Scientist: The target is EEF1A lysine methyltransferase 1, and the site is a patch where loops meet a helical stretch.

The target sequence is: MFNVWRSCRHLDHPSVVFILACRIACVSAPSVYQKLKQLASQKENCSSAVLFEFDRRFSAYGDEFVFYDYSNPLCLPEEVLPQSFDIVIADPPYLSEECLSKVALTLKYLTKSKILLCTGAIMEELAGKLMGLKMCTYLPKHTHNLANEFRCYVNYESRLFS

The starting minibinder, 79 residues long, is: DDDDDDEEIEELIELLEEAGEPMFPNIIKAIKSGDKKKAKEHLEGTIRFAKNNDWDKDPNSPEGKKYRVAKLALKKLNQ

Backbone model:
Amino acid sequence: MFNVWRSCRHLDHPSVVFILACRIACVSAPSVYQKLKQLASQKENCSSAVLFEFDRRFSAYGDEFVFYDYSNPLCLPEEVLPQSFDIVIADPPYLSEECLSKVALTLKYLTKSKILLCTGAIMEELAGKLMGLKMCTYLPKHTHNLANEFRCYVNYESRLFS
Amino acid sequence: DDDDDDEEIEELIELLEEAGEPMFPNIIKAIKSGDKKKAKEHLEGTIRFAKNNDWDKDPNSPEGKKYRVAKLALKKLNQ
């Protein structure tokens, strides 16, 4: 749990959180959304975040929640305009090649340019092929189960990648 | 003049429907509701998406045809 929190904190690093007037899409990443809201309440400089999630219990977030089913990746509500977010942050729980291909369509629909994806290390080639993502040098330490090592992938320059 | 505009809009809706692109239903809804601004916003985003995915690189592909339909729709709405 503490390691997961540290991984979420690094996803909330200044290169992500301090993009002023930033609209952030959190796809299958409720813990990232929750951290962004916590940081915004403490600093009052985060623009907005919207959670795209299958679990309807998160509908408690009201207008900041959008029900999302990855099997219908481009079937989004009318108010969700294509290319309307500055960055998308995705942390899907399990990815097959089929699942990642569908999620990639959603991510590219939502963001104007920037993608941050946390997924298994085995997805490196596919993430690069589908979305032009490169593995960042930070390695999240958030699981005792090593069956699928997790990595963060981005398509934008950050001081963290130097 | 109004009859011509309605006929062009109906033809555009049919073209969008026939394309079978999952992103087009929201555009069609905006057009049918008369929300021209929302329809343009959706089309602009769809065109950026299409370019980012190289849909414009092969005009004879299914994606290339969908790209041309989106561009035609935006052009008609800007008139």
């Amino acid at each position: 749990m503490f390691n997961v929190w540290r991984s979420c904190r690094h996803l909330d690093h200044p290169s992500v959180v301090f993009i002023l007037a930033c609209r952030i899409a959190c796809v299958s990443a409720p813990s990232v959304y929750q951290k962004l809201k916590q940081l915004a309440s403490q600093k009052e400089n985060c623009s907005s975040a919207v959670l795209f999630e299958f679990d309807r219990r998160f509908s408690a977030y009201g207008d900041e929640f959008v029900f999302y089913d990855y099997s219908n990746p481009l079937c989004l509500p009318e108010e969700v305009l294509p290319q309307s977010f500055d960055i998308v942050i995705a942390d899907p729980p399990y990815l097959s090649e089929e699942c990642l291909s569908k999620v990639a369509l959603t991510l590219k629909y939502l963001t104007k340019s920037k993608i941050l994806l946390c997924t298994g290390a085995i997805m490196e080639e596919l993430a690069g092929k589908l979305m032009g993502l490169k593995m960042c040098t930070y390695l999240p330490k958030h699981t005792h189960n090593l069956a699928n090592e997790f990595r963060c992938y981005v398509n934008y320059e950050s001081r963290l990648f130097s | 003049d109004d009859d011509d505009d309605d006929e062009e809009i109906e033809e555009l809706i049919e073209l969008l429907e026939e394309a079978g692109e999952p992103m087009f239903p929201n555009i069609i809804k905006a057009i049918k509701s008369g929300d021209k601004k929302k329809a343009k916003e959706h089309l602009e985003g769809t065109i950026r998406f299409a370019k980012n995915n190289d849909w414009d690189k092969d005009p004879n592909s299914p994606e290339g045809k969908k790209y041309r339909v989106a561009k035609l729709a935006l052009k008609k709405l800007n008139q």

Colleague: None of these binders has been made or tested, so structures and outcomes are all predictions. On the target, the site takes in loop residues from L74 to Q83, plus K112, and the helical residues L105, K108 and Y109. The starting binder has no reliable predicted pose. Each candidate is built on the best design so far, its parent.

Scientist: How does H42->F, in the binder's third helix, stack up against the parent?

Colleague: Behind it in predicted binding. Phenylalanine keeps a ring but gives up histidine's hydrogen-bonding nitrogens. Neither design is placed reliably, so contacts cannot explain the difference.

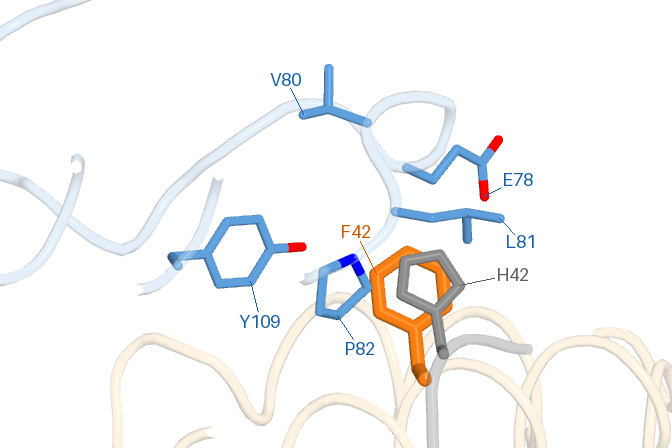
H42->F is shown with the old side chain in gray, the new one in orange and target residues E78, V80, L81, P82 and Y109 in blue. Only one of the repeated predictions is pictured each time, with dashes for its possible hydrogen bonds; the discussion ignores those that don't recur across predictions.

Scientist: Explain what G45->L with F49->W does to binding.

Colleague: The pair is predicted to impair it. Both edits add hydrophobic bulk to helix 3, but the pose stays uncertain and neither can be singled out.

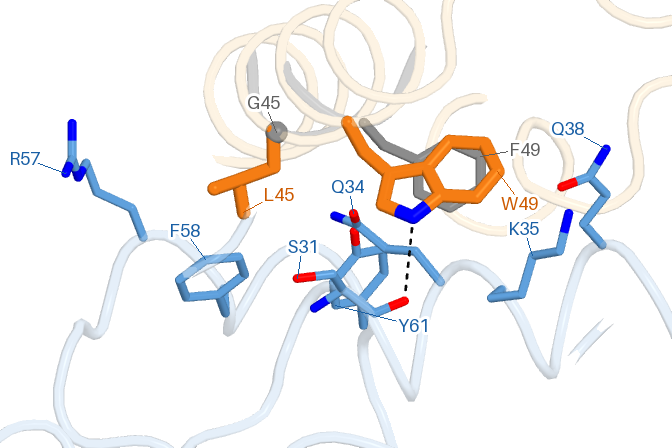
F49->W and G45->L appear with target S31, Q34, K35, Q38, R57, F58 and Y61, with the old binder laid onto the new pose.

Scientist: Does P22->Y with H42->V cost us anything?

Colleague: Yes, predicted binding drops. Helix 2 gains an aromatic ring and helix 3 trades one for a small branched side chain, with no dependable pose before or after.

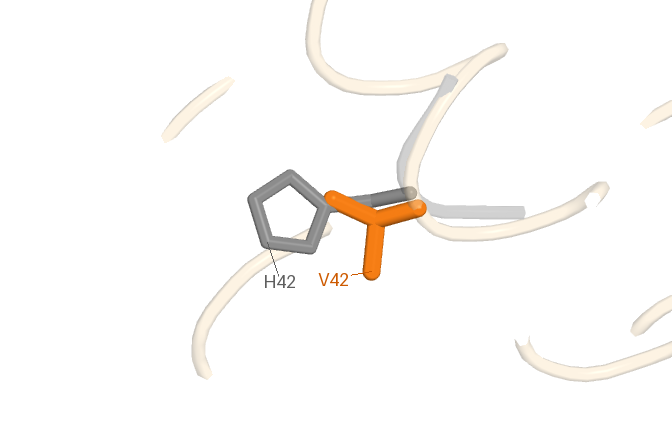
H42->V is shown with the old binder laid onto the new pose and no target residue near enough to draw.

Scientist: How does N26->H in helix 2 compare with the parent?

Colleague: It is predicted to fall behind. A polar amide becomes a larger polar ring, but the binder still has no settled position from which to read a cause.

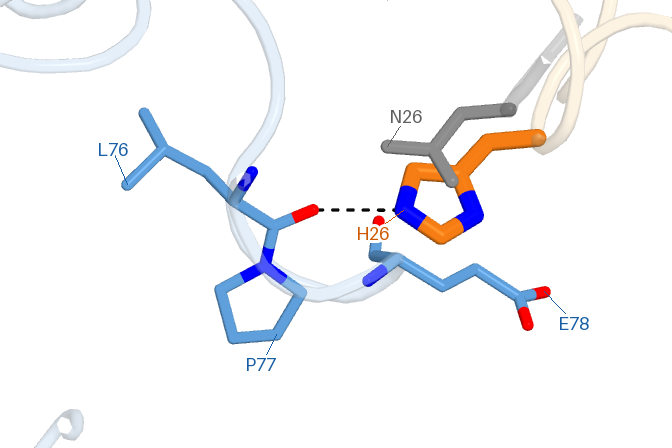
N26->H is shown with target L76, P77 and E78.

Scientist: What do K38->H and G45->T do together?

Colleague: They weaken modelled binding. Helix 3 loses a flexible positive charge and gains a branched side chain in place of glycine. Placement remains unclear, and the starting design is still the parent.

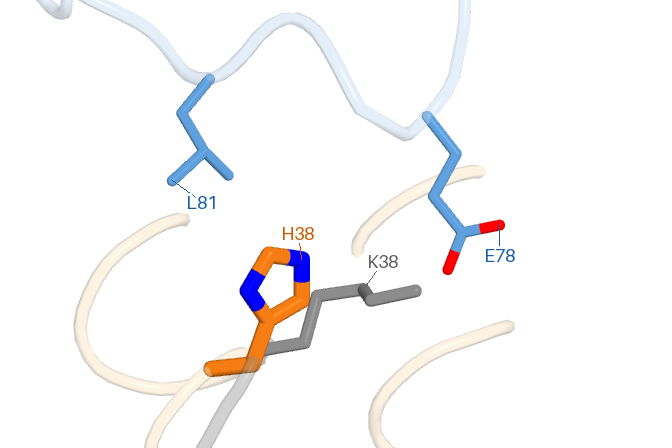
K38->H appears with target E78 and L81.

Scientist: Is there a cost to P25->K with E41->A?

Colleague: No, the candidate gains predicted binding, and both edits carry forward. There is now a credible pose, in which A41 on helix 3 rests against target L81 while K25 on helix 2 makes no lasting contact. A methyl group plausibly suits that leucine better than a charged glutamate, and removing proline may steady helix 2. The edits arrive together, so the credit cannot be divided.

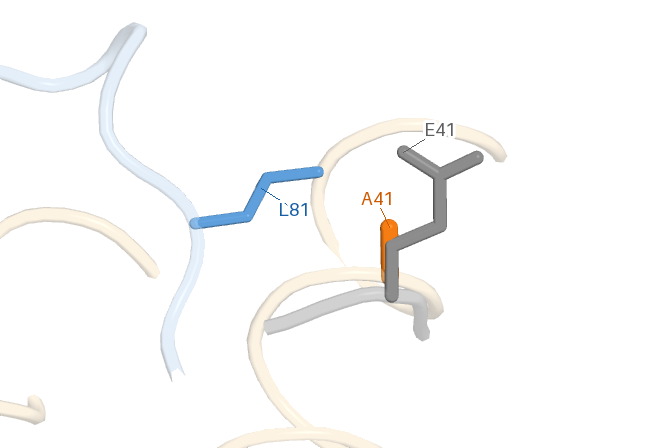
E41->A is shown with target L81.

Scientist: Where does H42->I stand against this new parent?

Colleague: Behind it, by prediction. The parent's H42 hydrogen-bonds to the backbone of target E78 and nestles against E78, L81 and P82. With isoleucine the pose becomes uncertain. Isoleucine offers hydrophobic surface but neither a flat ring nor a hydrogen bond, which may be what this spot needs.

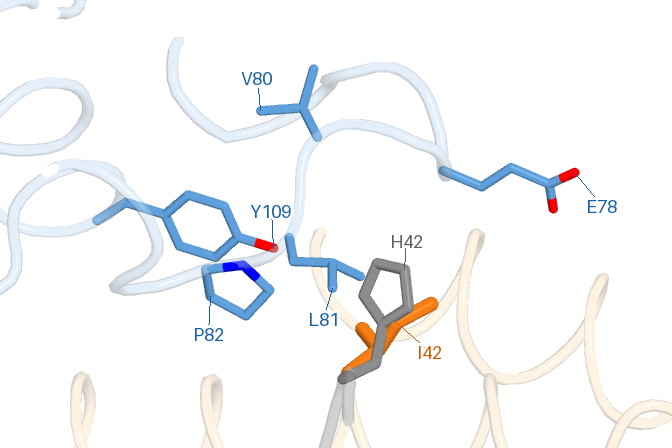
H42->I appears with target E78, V80, L81, P82 and Y109.

Scientist: Explain the effect of N26->M with F49->S.

Colleague: They severely impair predicted binding. Binder N26 hydrogen-bonds to the backbone of target L76 and P77 and leans on E78, while F49 lies against target Q83, K108 and Y109. Methionine cannot replace the amide's bonds, and serine has little of the ring's surface. Either change could explain why the candidate has no reliable pose.

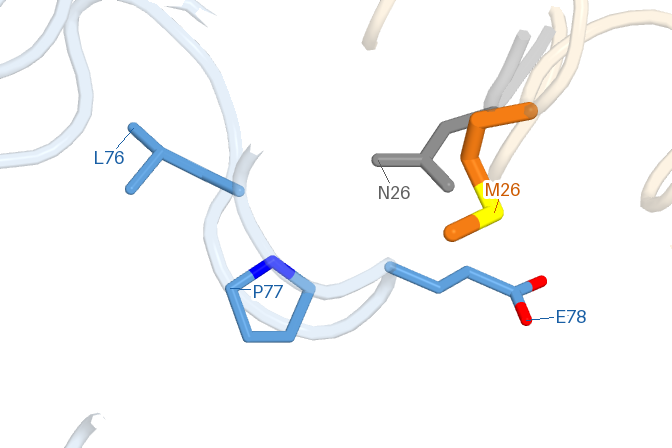
N26->M is shown with target L76, P77 and E78, with the candidate laid onto the earlier design's pose.

Scientist: Do we lose anything with T46->D and K51->E, both in helix 3?

Colleague: No, computed binding improves, and this becomes the parent. T46 only grazes target P82, whereas D46 sits against target Y109 and hydrogen-bonds to it. A carboxylate is a good acceptor for a tyrosine hydroxyl. Elsewhere, binder F49 gains contact with target L105, and K38 stops packing against target E78. Position 51 has no stable contact either way, so D46 looks the likelier contributor, though this pair alone cannot establish that.

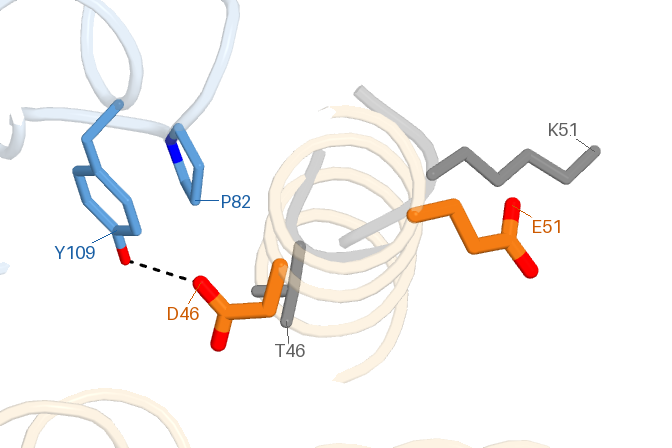
T46->D and K51->E are shown with target P82 and Y109.

Scientist: How does I27->V in helix 2 stack up?

Colleague: Far ahead in predicted binding, so V27 is kept. Neither isoleucine nor valine holds a contact with the target, but binder K25 gains a hydrogen bond to the backbone of target L76. Trimming a carbon may let helix 2 settle differently against the loop. That is an inference, and the contacts do not fully explain so large a gain.

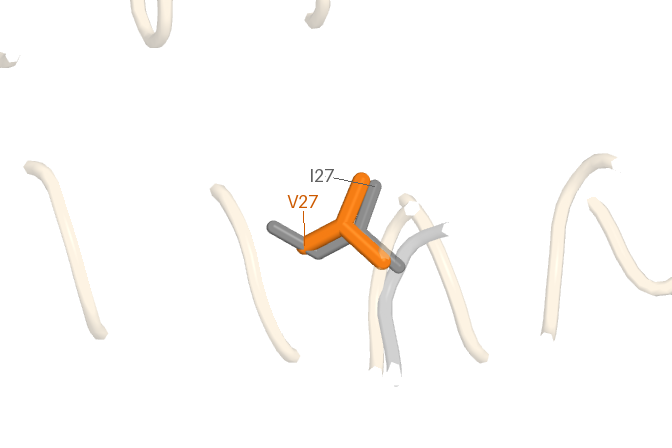
I27->V is shown with no target residue close enough to draw.

Scientist: What does H42->M with N53->S do to binding?

Colleague: It weakens sharply in the prediction. M42 still touches target L81 and P82 but loses histidine's packing and backbone hydrogen bond at E78. Farther along helix 3, N53 rests on target K108, which the shorter serine hardly reaches. Binder M23 also loses target Y109, A41 loses target L81, and K25 loses its backbone bond. The pair seems to loosen the interface well beyond the edited positions.

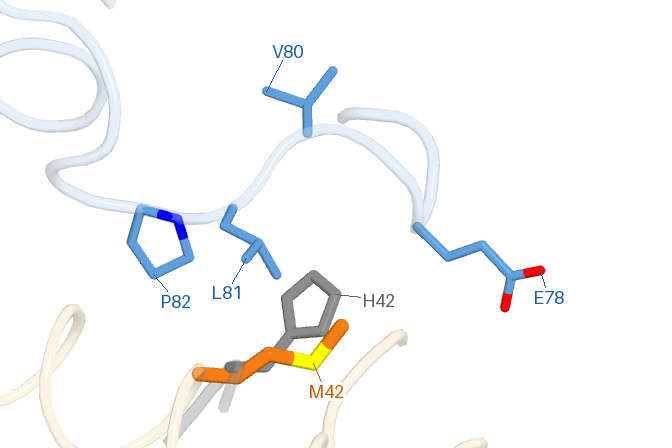
H42->M appears with target E78, V80, L81 and P82.

Scientist: Does K38->R in helix 3 cost us anything?

Colleague: No, predicted binding holds about level, and the parent stays. Lysine forms a salt bridge with target E78, whereas arginine hydrogen-bonds to that residue's backbone, and binder K25 loses its bond to target L76. The positive charge is preserved, and the changes appear to roughly balance.

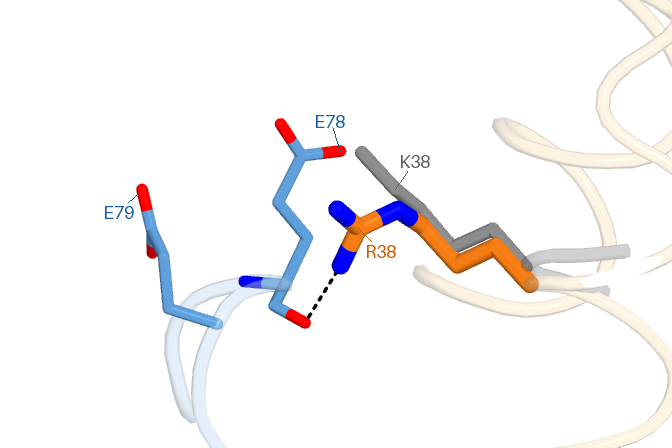
K38->R is shown with target E78 and E79.

Scientist: How does M23->R fare against the parent?

Colleague: Far behind in modelled binding. M23 reaches from helix 2 to target L74 and Y109, spanning the loop and helical parts of the site. With arginine there is no trustworthy pose. A charged group is probably a poor match for those largely nonpolar surfaces.

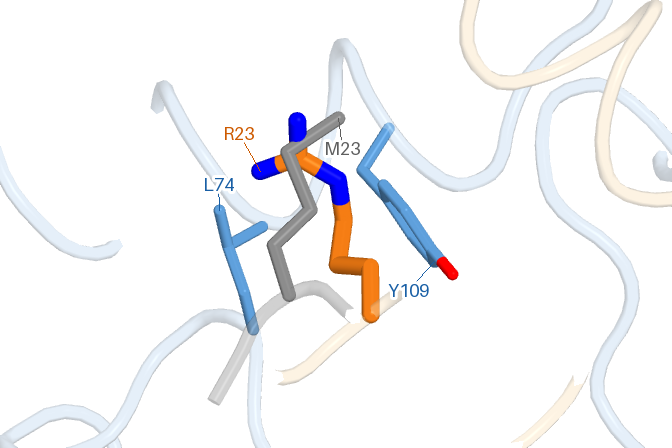
M23->R appears with target L74 and Y109.

Scientist: Explain what happens with D46->A and F49->L.

Colleague: Predicted binding is badly impaired. A46 gives up the hydrogen bond and packing with target Y109 and merely brushes P82. L49 keeps target Q83 and Y109 but misses L105 and K108. Helix 2 suffers too: M23 leaves target L74, K25 loses its backbone bond, and K29 loses its salt bridge to target E78. Both smaller side chains shed contacts, so both may contribute.

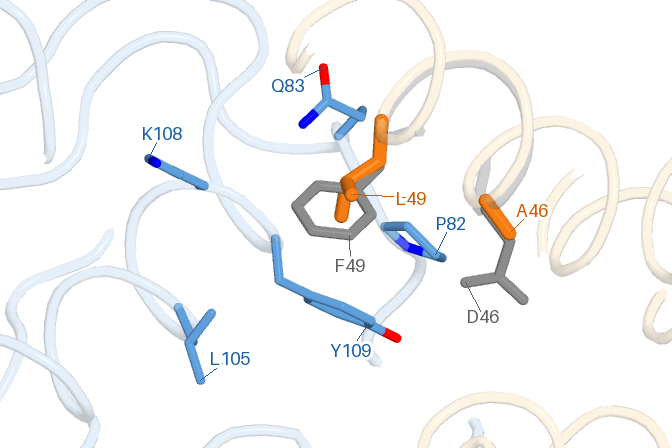
F49->L and D46->A are shown with target P82, Q83, L105, K108 and Y109.

Scientist: Is there a price for M23->Y with H42->M?

Colleague: Yes, a large loss of binding is expected. The parent has M23 against target L74 and Y109 and H42 bonded to the target's E78 backbone, while this candidate cannot be placed with confidence. Tyrosine may fit less easily than flexible methionine, and M42 lacks histidine's polar ring, but their effects cannot be separated.

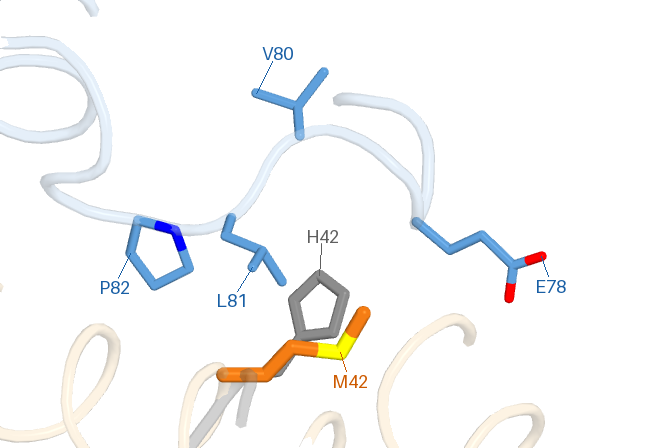
H42->M is shown with target E78, V80, L81 and P82.

Scientist: Where does D46->S alone stand?

Colleague: Far behind the parent in predicted binding. Serine only skims target P82, the contacts with Y109 disappear, and binder K25 loses its bond to target L76. Threonine, alanine and serine all miss Y109 from here, which suggests that the position needs aspartate's reach or charge, and that a hydroxyl is not enough.

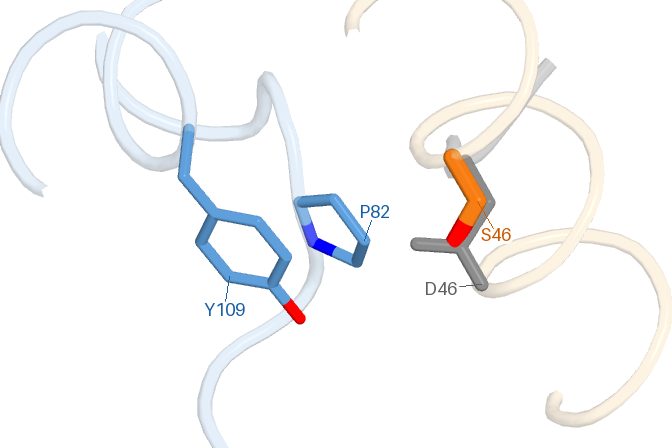
D46->S appears with target P82 and Y109.

Scientist: What does F49->M do to binding?

Colleague: It is predicted to weaken it greatly. The phenyl ring lies against target Q83, L105, K108 and Y109, and with methionine the pose is no longer dependable. Since both residues are hydrophobic, the ring's broad, rigid shape probably matters.

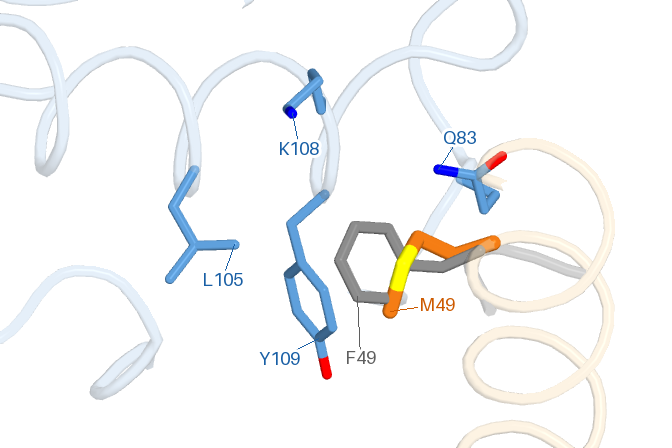
F49->M is shown with target Q83, L105, K108 and Y109, with the candidate laid onto the earlier design's pose.

Scientist: Does K29->D with F49->L cost us anything?

Colleague: Yes, computed binding falls steeply. K29 on helix 2 forms a salt bridge with target E78, which aspartate would be expected to repel, and leucine removes the ring at position 49. With no reliable pose and both edits present, the share of each is unknown.

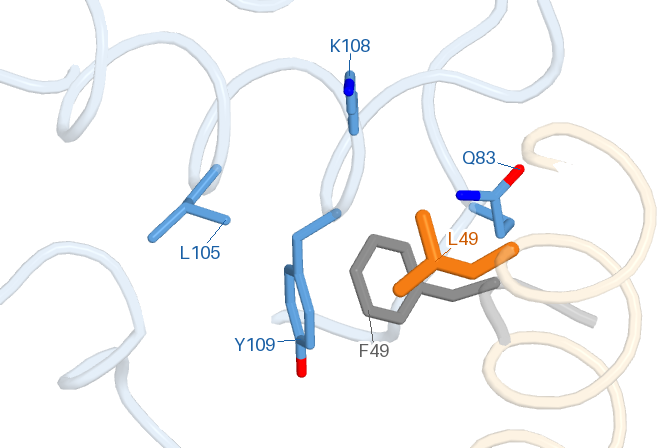
F49->L appears with target Q83, L105, K108 and Y109.

Scientist: Which design comes out best overall?

Colleague: The one carrying P25->K, I27->V, E41->A, T46->D and K51->E. Its predicted binding is far better than the starting design's, and its interface is modelled with confidence.

Its sequence is: DDDDDDEEIEELIELLEEAGEPMFKNVIKAIKSGDKKKAKAHLEGDIRFAENNDWDKDPNSPEGKKYRVAKLALKKLNQ

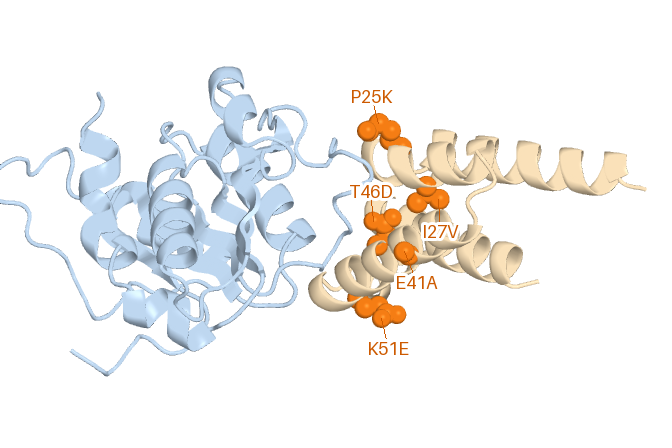
The whole final complex shows the target in pale blue and the binder in pale orange, with side chains that differ from the start as orange spheres.

Scientist: What does this target want from a binder?

Colleague: The predictions favor polar partners for the target's loop backbone: N26 for L76 and P77, K25 for L76, and H42 for E78. Every candidate that replaces H42 or N26 does worse. Binder K29 and K38 supply positive charges for target E78, with arginine tolerated at 38.

Around those bonds, they favor fitted nonpolar side chains: P22 against target L74 and C75, flexible M23 across L74 and Y109, small A41 against L81, and aromatic F49 against Q83, L105, K108 and Y109. Aspartate at binder position 46 provides the hydrogen bond to target Y109. Binder N52 bonds to target Q83 and N53 rests on K108, though neither is varied alone. Valine is preferred to isoleucine at 27, so positions without target contacts deserve attention too.

They argue against a positive charge at 23, a purely hydrophobic side chain at 42, a small neutral one at 46, and giving up the phenyl ring at 49.